# Nanobody design review: Limnochorda pilosa DNA polymerase subunit beta

Target, DNA polymerase subunit beta from Limnochorda pilosa: MSDVTMAEHPLSDAILDALERYFRDRPEVSLAFLFGSTARGQARAGSDLDFAILIERDAVDGFDRSQMVWDLMHLCKREDVDLVLLNRASPLMTHRVVRDGYVLFARNTRVLAEFTIRAVQSYVDTRPLRELKHRRLHQRLAAGLRAGRGHPSPTPRTTTASFGNT

Starting nanobody, numbered sequentially along the chain: EVQLQASGGGLVQAGGSLRLSCAASRSTFFSLIVGWYRQAPGKQRELVASIGRLGSADYPDSVKGRFAISRDNAENTVYLQMNSLKPEDTAVYYCNTLRVRPHGFWGQGTQVTVSS

Here is the predicted structure of the unmutated complex.
Amino acid sequence: MSDVTMAEHPLSDAILDALERYFRDRPEVSLAFLFGSTARGQARAGSDLDFAILIERDAVDGFDRSQMVWDLMHLCKREDVDLVLLNRASPLMTHRVVRDGYVLFARNTRVLAEFTIRAVQSYVDTRPLRELKHRRLHQRLAAGLRAGRGHPSPTPRTTTASFGNT
Amino acid sequence: EVQLQASGGGLVQAGGSLRLSCAASRSTFFSLIVGWYRQAPGKQRELVASIGRLGSADYPDSVKGRFAISRDNAENTVYLQMNSLKPEDTAVYYCNTLRVRPHGFWGQGTQVTVSS
Repeated sequence: MSDVTMAEHPLSDAILDALERYFRDRPEVSLAFLFGSTARGQARAGSDLDFAILIERDAVDGFDRSQMVWDLMHLCKREDVDLVLLNRASPLMTHRVVRDGYVLFARNTRVLAEFTIRAVQSYVDTRPLRELKHRRLHQRLAAGLRAGRGHPSPTPRTTTASFGNT
Repeated sequence: EVQLQASGGGLVQAGGSLRLSCAASRSTFFSLIVGWYRQAPGKQRELVASIGRLGSADYPDSVKGRFAISRDNAENTVYLQMNSLKPEDTAVYYCNTLRVRPHGFWGQGTQVTVSS
């Protein structure tokens, strides 16, 4: 019987150490994540390494995504690297990173906590737009929206306004 | 699924100290950032310390200067040293990676009770 492990990823300890140093040395980087099938432990040979970062607001316009991808390819010794800039990502993409990702680097605990809260809230707030096709007469009161309140747009009468599906 | 397991809680007088341990039951790999969390009755779970792979630690203001997180690479264990404890530190303490899954188990926490 195999042991159940908490989480695994395909990167060696040496590469993880280099990644933490890389992000820490760039003061504009607030958070960095590894996510996607790799982070979920479902990666196969040839799967992309999916990185996501959050950077300081004033650094967004000058951010050289291609340079960072190149740096990550060299640090990880892989060419199958992808990079998401969370500052410009959709609420759905951002939610996936929070749901599935491992935190590779966080500048401080406040930034991580605030980002996580905002990401979940934004996903919940945009849920009615994603579910506009469906309406049910009783959903408004029974959907648990009142229990998990924080949804500023109750106009769509959709089924699922909970945080729980991530 | 095997979670990181917190241990070392107990009853302690205000001003006292306590050391918590965070270990995997068999095969958990501490390759990522590890955090200590706490949850008091009726409150949301909050992060109270984190430590990166290279030993870099961070704390919220409420515990900074009183709590110290450390990592023992040889034992693959993370510790939380809690000093100058206050009654408001009373909570169930958990350890986990900084990835939070909506449906994941946090495992069994360890109760810390600080009496005045």

All structures and binding outcomes below were predicted by computation, and none was measured.

Round 1. Introducing I33L+D58F+P102M was predicted to lower binding relative to the starting design. The mutations rearranged a hydrophobic side chain in CDR1, replaced a CDR2 acid with an aromatic ring and removed a proline from CDR3. Neither design had a reliable placement on the target, so contacts could not explain the difference. The starting design remained the current lead.

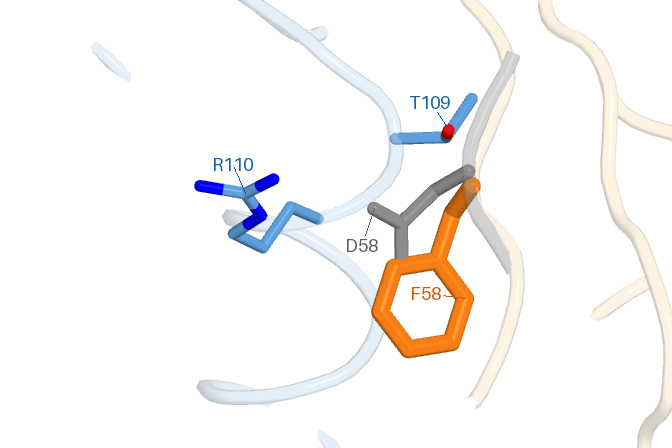
D58F near target T109 and R110, with the binders superimposed and the old side chain in gray, the new one in orange and target residues in blue. These views use one predicted model apiece and draw its polar contacts as dashes; the text goes by what most predictions agree on, which may be fewer bonds.

Round 2. Taken as a pair, L32I+R53Y appeared to disfavor predicted binding. CDR1 gained a side chain that branches closer to the backbone, and CDR2 traded a positive charge for an aromatic ring. The binding position was again uncertain, and the pair was dropped.

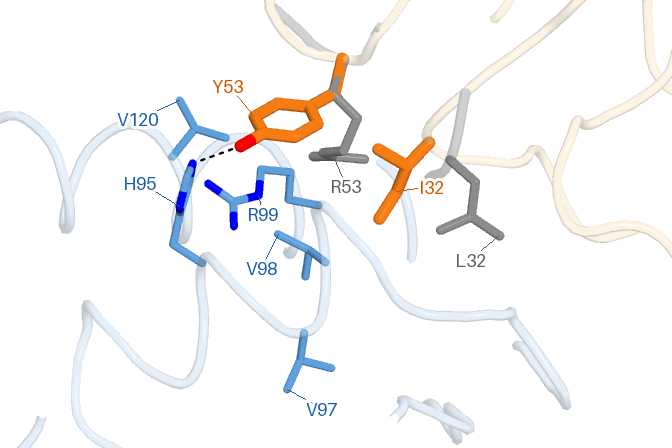
L32I+R53Y in superimposed binders, with target H95, V97, V98, R99 and V120.

Round 3. When R53Y alone was put into the binder, predicted affinity fell. Tyrosine was therefore unfavorable even without L32I, although there was no dependable model of the complex to show why. R53 was retained.

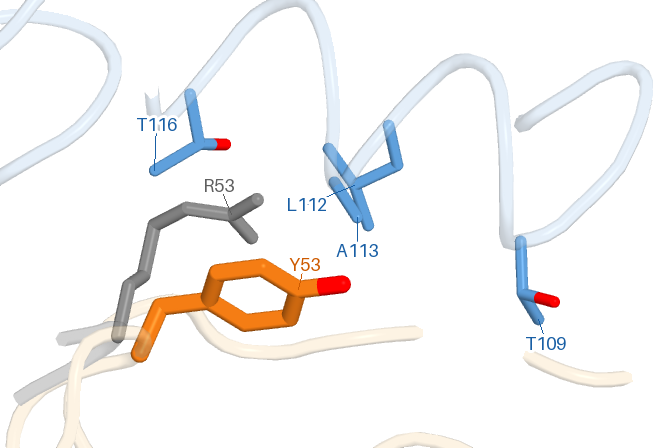
R53Y in superimposed binders, with target T109, L112, A113 and T116.

Round 4. The variant R26H+D58Y+P102M had lower computed affinity than the current lead. It removed an arginine from CDR1, an acid from CDR2 and a proline from CDR3, and still found no convincing site. Like round 1, it combined an aromatic residue at 58 with methionine at 102, but neither could be singled out as the cause. It was set aside.

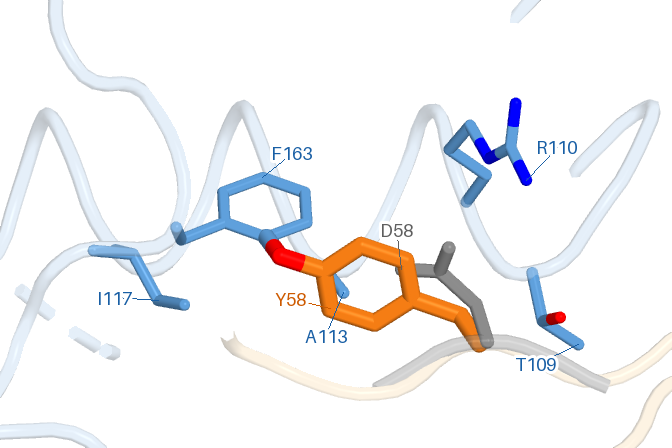
D58Y in superimposed binders, with target T109, R110, A113 and I117.

Round 5. As far as predicted binding went, G52V+L54F+D58E was detrimental. All three mutations enlarged CDR2 side chains, and valine also restricted a backbone that glycine had left flexible. With the placement still unresolved, no contact accounted for the result, and the starting design stayed in the lead.

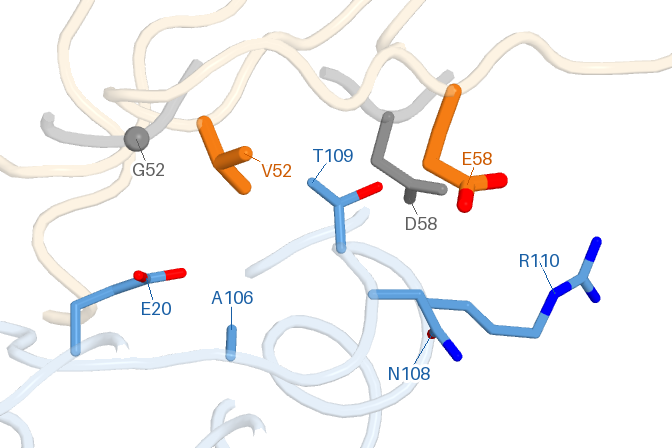
G52V+D58E with target E20, A106, N108, T109 and R110.

Round 6. Introducing R53S was expected to lower binding. A small polar residue thus joined tyrosine as a poorer option than arginine at this CDR2 position. That hinted at a role for arginine's charge or reach, though the modelled position was too uncertain to identify a partner. The mutation was discarded.

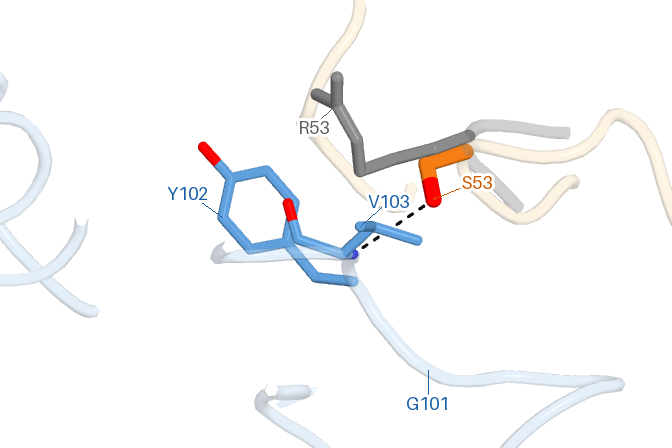
R53S in superimposed binders, with target G101, Y102 and V103.

Round 7. Taken on its own, R101L appeared to favor predicted binding strongly. The nanobody now had a credible position on the target, with the new CDR3 leucine resting against V98 on a target helix. Leucine suits such a nonpolar surface, whereas arginine is costly to bury and may also have been repelled by the target's neighboring R99. This was only an inference, since the arginine had no reliable contacts to compare. R101L was carried forward as the current lead.

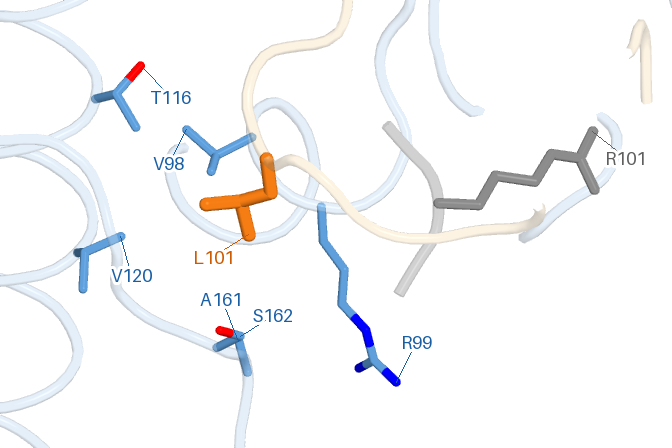
R101L in superimposed binders, with target V98, R99, T116 and V120.

Round 8. When S31D+R53E+D58E was put into the binder, predicted affinity fell sharply. In the current lead, S31 of CDR1 hydrogen-bonded to target D13. Binder R53 formed salt bridges with target D13 and D17, lay against D13 and L16, and made hydrogen bonds to the D13 backbone and, through its own backbone, to E20. Binder D58 sat against target N108 and T109. The variant had no reliable placement. Acids at 31 and 53 probably clashed in charge with this acidic helix, although the round did not separate the mutations. None was kept.

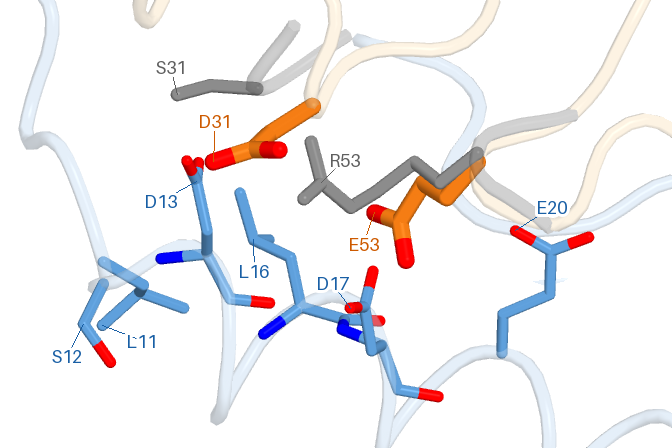
S31D+R53E in superimposed binders, with target D13, L16, D17 and E20.

Round 9. The variant R53L had much lower computed affinity than the current lead, and its position on the target became uncertain. Leucine could in principle have supplied nonpolar contact with target L16, but it could not replace the salt bridges to D13 and D17. Removing the positive charge, without adding any acid, thus appeared sufficient to unsettle the complex. R53 stayed.

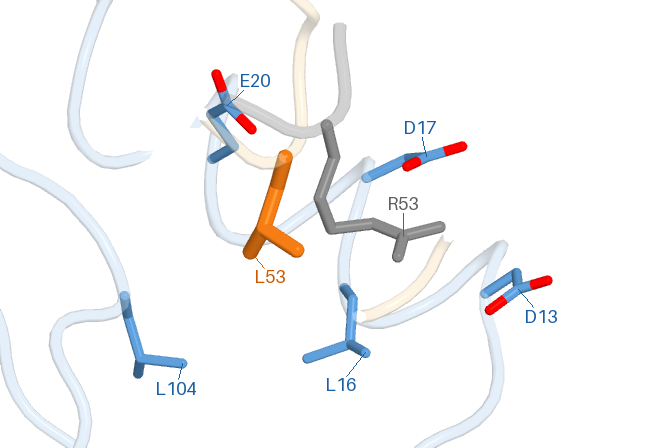
R53L in superimposed binders, with target D13, L16, D17 and E20.

Round 10. For predicted binding, S56Y+V100P was highly beneficial. In CDR2, S56 had only grazed target E20 and R24, whereas tyrosine packed against R24, a pairing that suits an aromatic ring and arginine's flat charged group. In CDR3, proline kept valine's contacts with target F33, V98 and T116, gave up F115 and added V103 and L112. Its compact ring plausibly fitted this hydrophobic patch while stiffening the loop. The nanobody also shifted, so that the backbone of its L54 hydrogen-bonded to target E20 and its L101 reached target T116. The gain could not be divided between the mutations, and both entered the current lead.

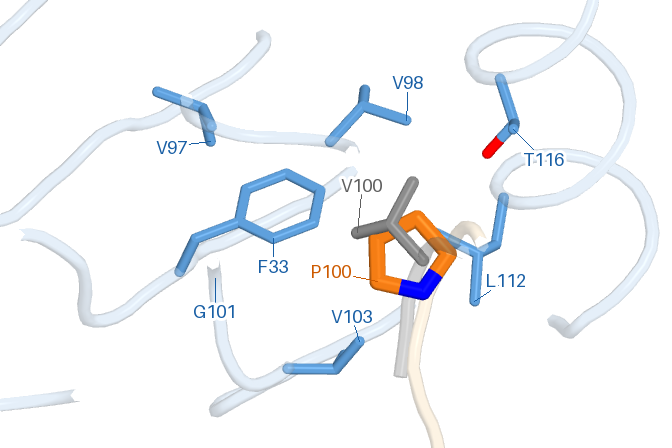
V100P with target F33, V98, V103, L112 and T116.

Round 11. Introducing R53G+L98R was predicted to lower binding substantially. Glycine removed the side chain that bridged to target D13 and D17. Arginine put a charge in CDR3 where L98 had rested on the target's nonpolar V103 and L112. Either change could have caused the loss of a well-defined complex, so the round gave no independent verdict on position 98. The lead was unchanged.

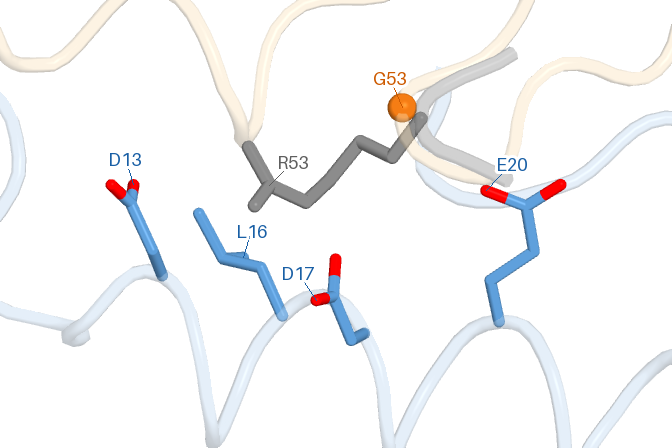
R53G in superimposed binders, with target D13, L16, D17 and E20.

Round 12. Taken on its own, D58E appeared to be neutral for predicted binding. The longer CDR2 acid still lay against target N108 and T109 and still hydrogen-bonded to the T109 backbone, but lost aspartate's bond to the T109 side chain. The site seemed to tolerate extra length when the carboxylate was preserved. The current lead kept D58.

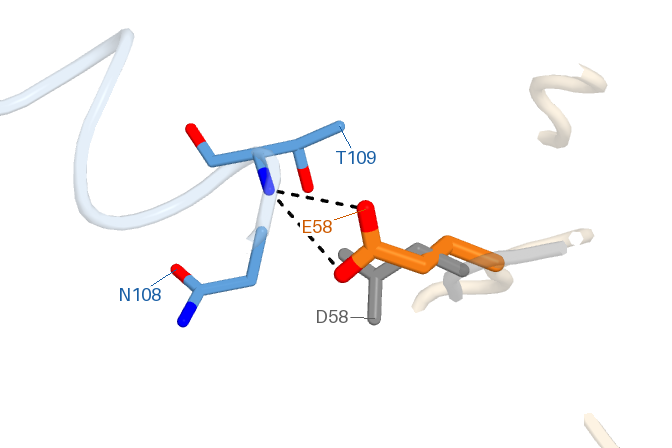
D58E with target N108 and T109.

Round 13. When L54M was put into the binder, predicted affinity fell. Leucine in CDR2 had lain across target D17, E20 and R21, with its backbone hydrogen-bonded to E20. Methionine retained only the R21 contact, and binder I33 also lost its packing against target F105. Leucine's branched shape probably covered the nonpolar stems of these charged residues better than a slender, flexible chain. L54 was retained.

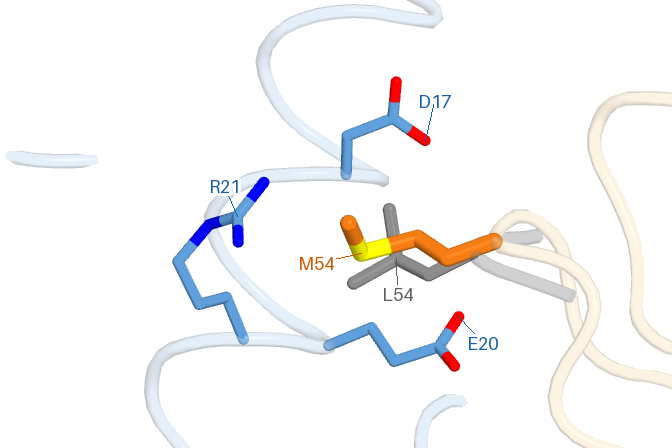
L54M with target D17, E20 and R21.

Round 14. The variant L54H had far lower computed affinity than the current lead. In place of leucine's fit against target D17, E20 and R21, the model offered no trustworthy arrangement at all. A polar ring might seem suited to charged neighbors, but this result and round 13 suggested that the position depended on nonpolar shape matching. The mutation was dropped.

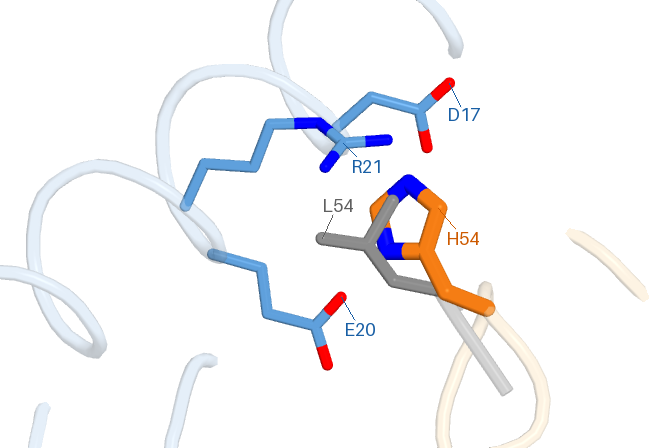
L54H with target D17, E20 and R21.

Round 15. As far as predicted binding went, R53V was severely detrimental, and the nanobody again lost its defined placement. Valine had neither the length nor the charge to engage target D13 and D17. Tyrosine, serine, leucine and valine had now each fared worse as single mutations, consistent with a need for a long, positive side chain. The current lead kept R53.

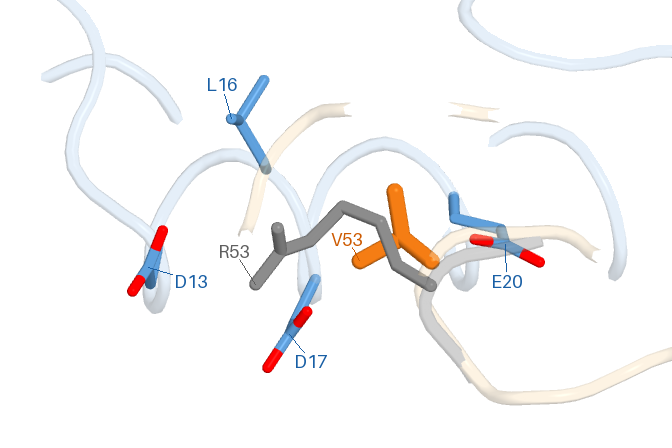
R53V in superimposed binders, with target D13, L16, D17 and E20.

Round 16. Introducing D58Y was expected to lower binding. Tyrosine still packed against target N108 and T109, but made neither of aspartate's hydrogen bonds to T109. Binder L98 also lost contact with target V103. Since glutamate had been tolerated while keeping the bond to the T109 backbone, a well-placed acceptor seemed to matter more here than bulk. D58Y was not adopted.

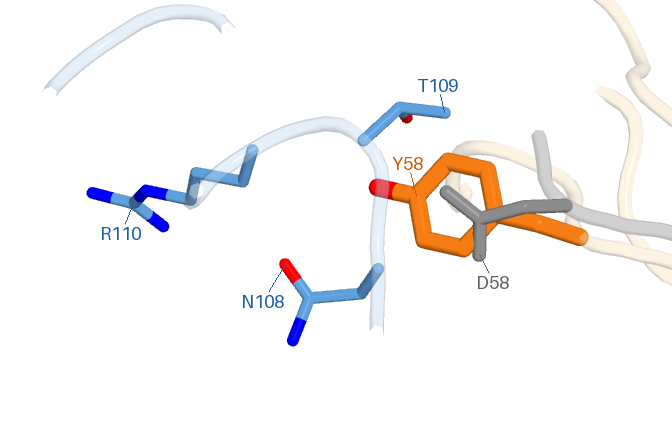
D58Y with target N108, T109 and R110.

Round 17. Taken on its own, L32F appeared to favor predicted binding. Leucine in CDR1 had touched only target Y102, while phenylalanine also reached L34 and L104 on the target's strands. The broader ring probably covered this hydrophobic surface more completely. Next to it, binder S31 gained packing and a hydrogen bond with target H9. L32F joined the current lead.

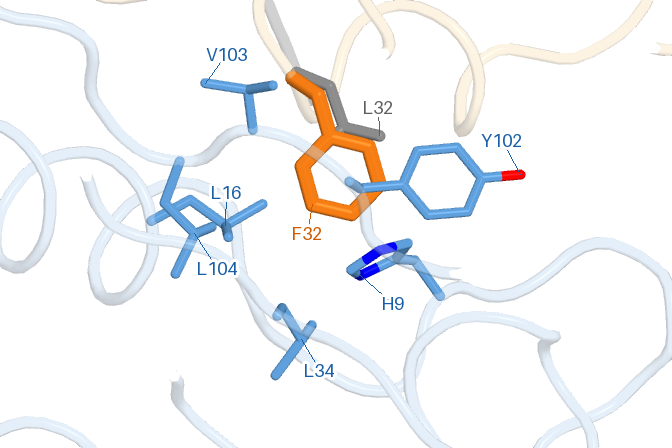
L32F with target H9, L34, Y102 and L104.

Round 18. When G52S+D58E+L98I was put into the binder, predicted affinity rose. In CDR2, G52 had merely brushed target E20, and serine now hydrogen-bonded to it. E58 preserved the packing on target N108 and T109 and, this time, bonded to both the backbone and side chain of T109. In CDR3, L98 had packed on target L112, whereas isoleucine made only glancing contact with V103 and L112. Binder R99 also lost a hydrogen bond to target Y102. The new serine bond was a plausible source of the gain, given that D58E had been neutral in an earlier lead, but no variant isolated it. All three mutations were carried forward.

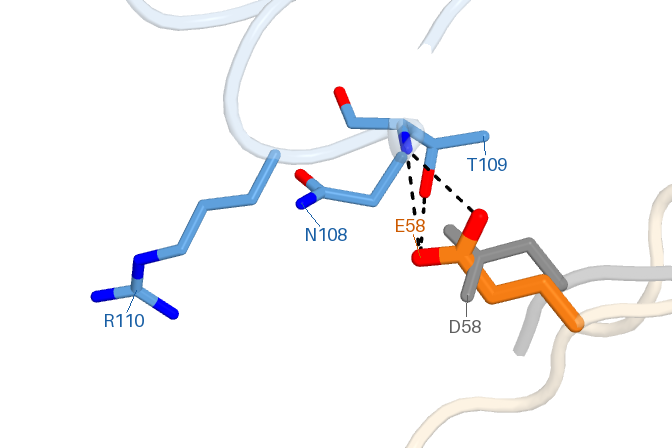
D58E with target N108, T109 and R110.

The round 18 design, L32F+G52S+S56Y+D58E+L98I+V100P+R101L, was the best overall. Its predicted binding was far better than that of the starting design, and its interface was modelled with confidence.

Final sequence: EVQLQASGGGLVQAGGSLRLSCAASRSTFFSFIVGWYRQAPGKQRELVASISRLGYAEYPDSVKGRFAISRDNAENTVYLQMNSLKPEDTAVYYCNTIRPLPHGFWGQGTQVTVSS

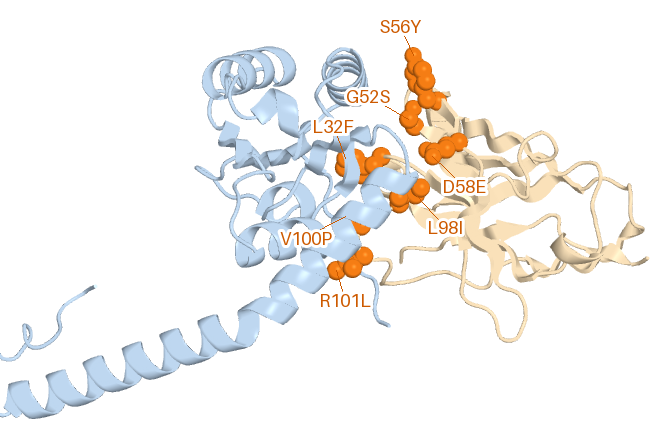
The whole final complex, with the target in pale blue, the binder in pale orange and side chains that differ from the start as orange spheres.

On the target helix running from D13 to R24, the predictions favored a mix of charge pairing and close packing from CDR2. The clearest preferences were arginine at binder position 53, facing target D13 and D17, and leucine at 54, lying across D17, E20 and R21. A small hydrogen-bond donor at 52 for target E20 and an aromatic ring at 56 for target R24 also fitted, though each arrived with other mutations. At binder position 58, either acid served to accept hydrogen bonds from target T109.

On the adjoining hydrophobic surface, the predictions favored nonpolar side chains: leucine at binder position 101 against target V98, T116 and V120, and phenylalanine at 32 against target L34, Y102 and L104. Proline at 100, tested only alongside S56Y, fitted among target F33, V98, V103, L112 and T116. Unmutated binder residues completed the modelled interface, with I33 on target V103 and F105, S31 bonded to target H9, and the binder's R99 and H103 bonded to the target backbone around its own R99.

The predictions argued against every tested replacement of binder R53, methionine or histidine at 54, tyrosine at 58 and arginine at 101. On weaker evidence from combined mutations, they also discouraged placing acids opposite target D13 and D17 or a charge against target V103 and L112.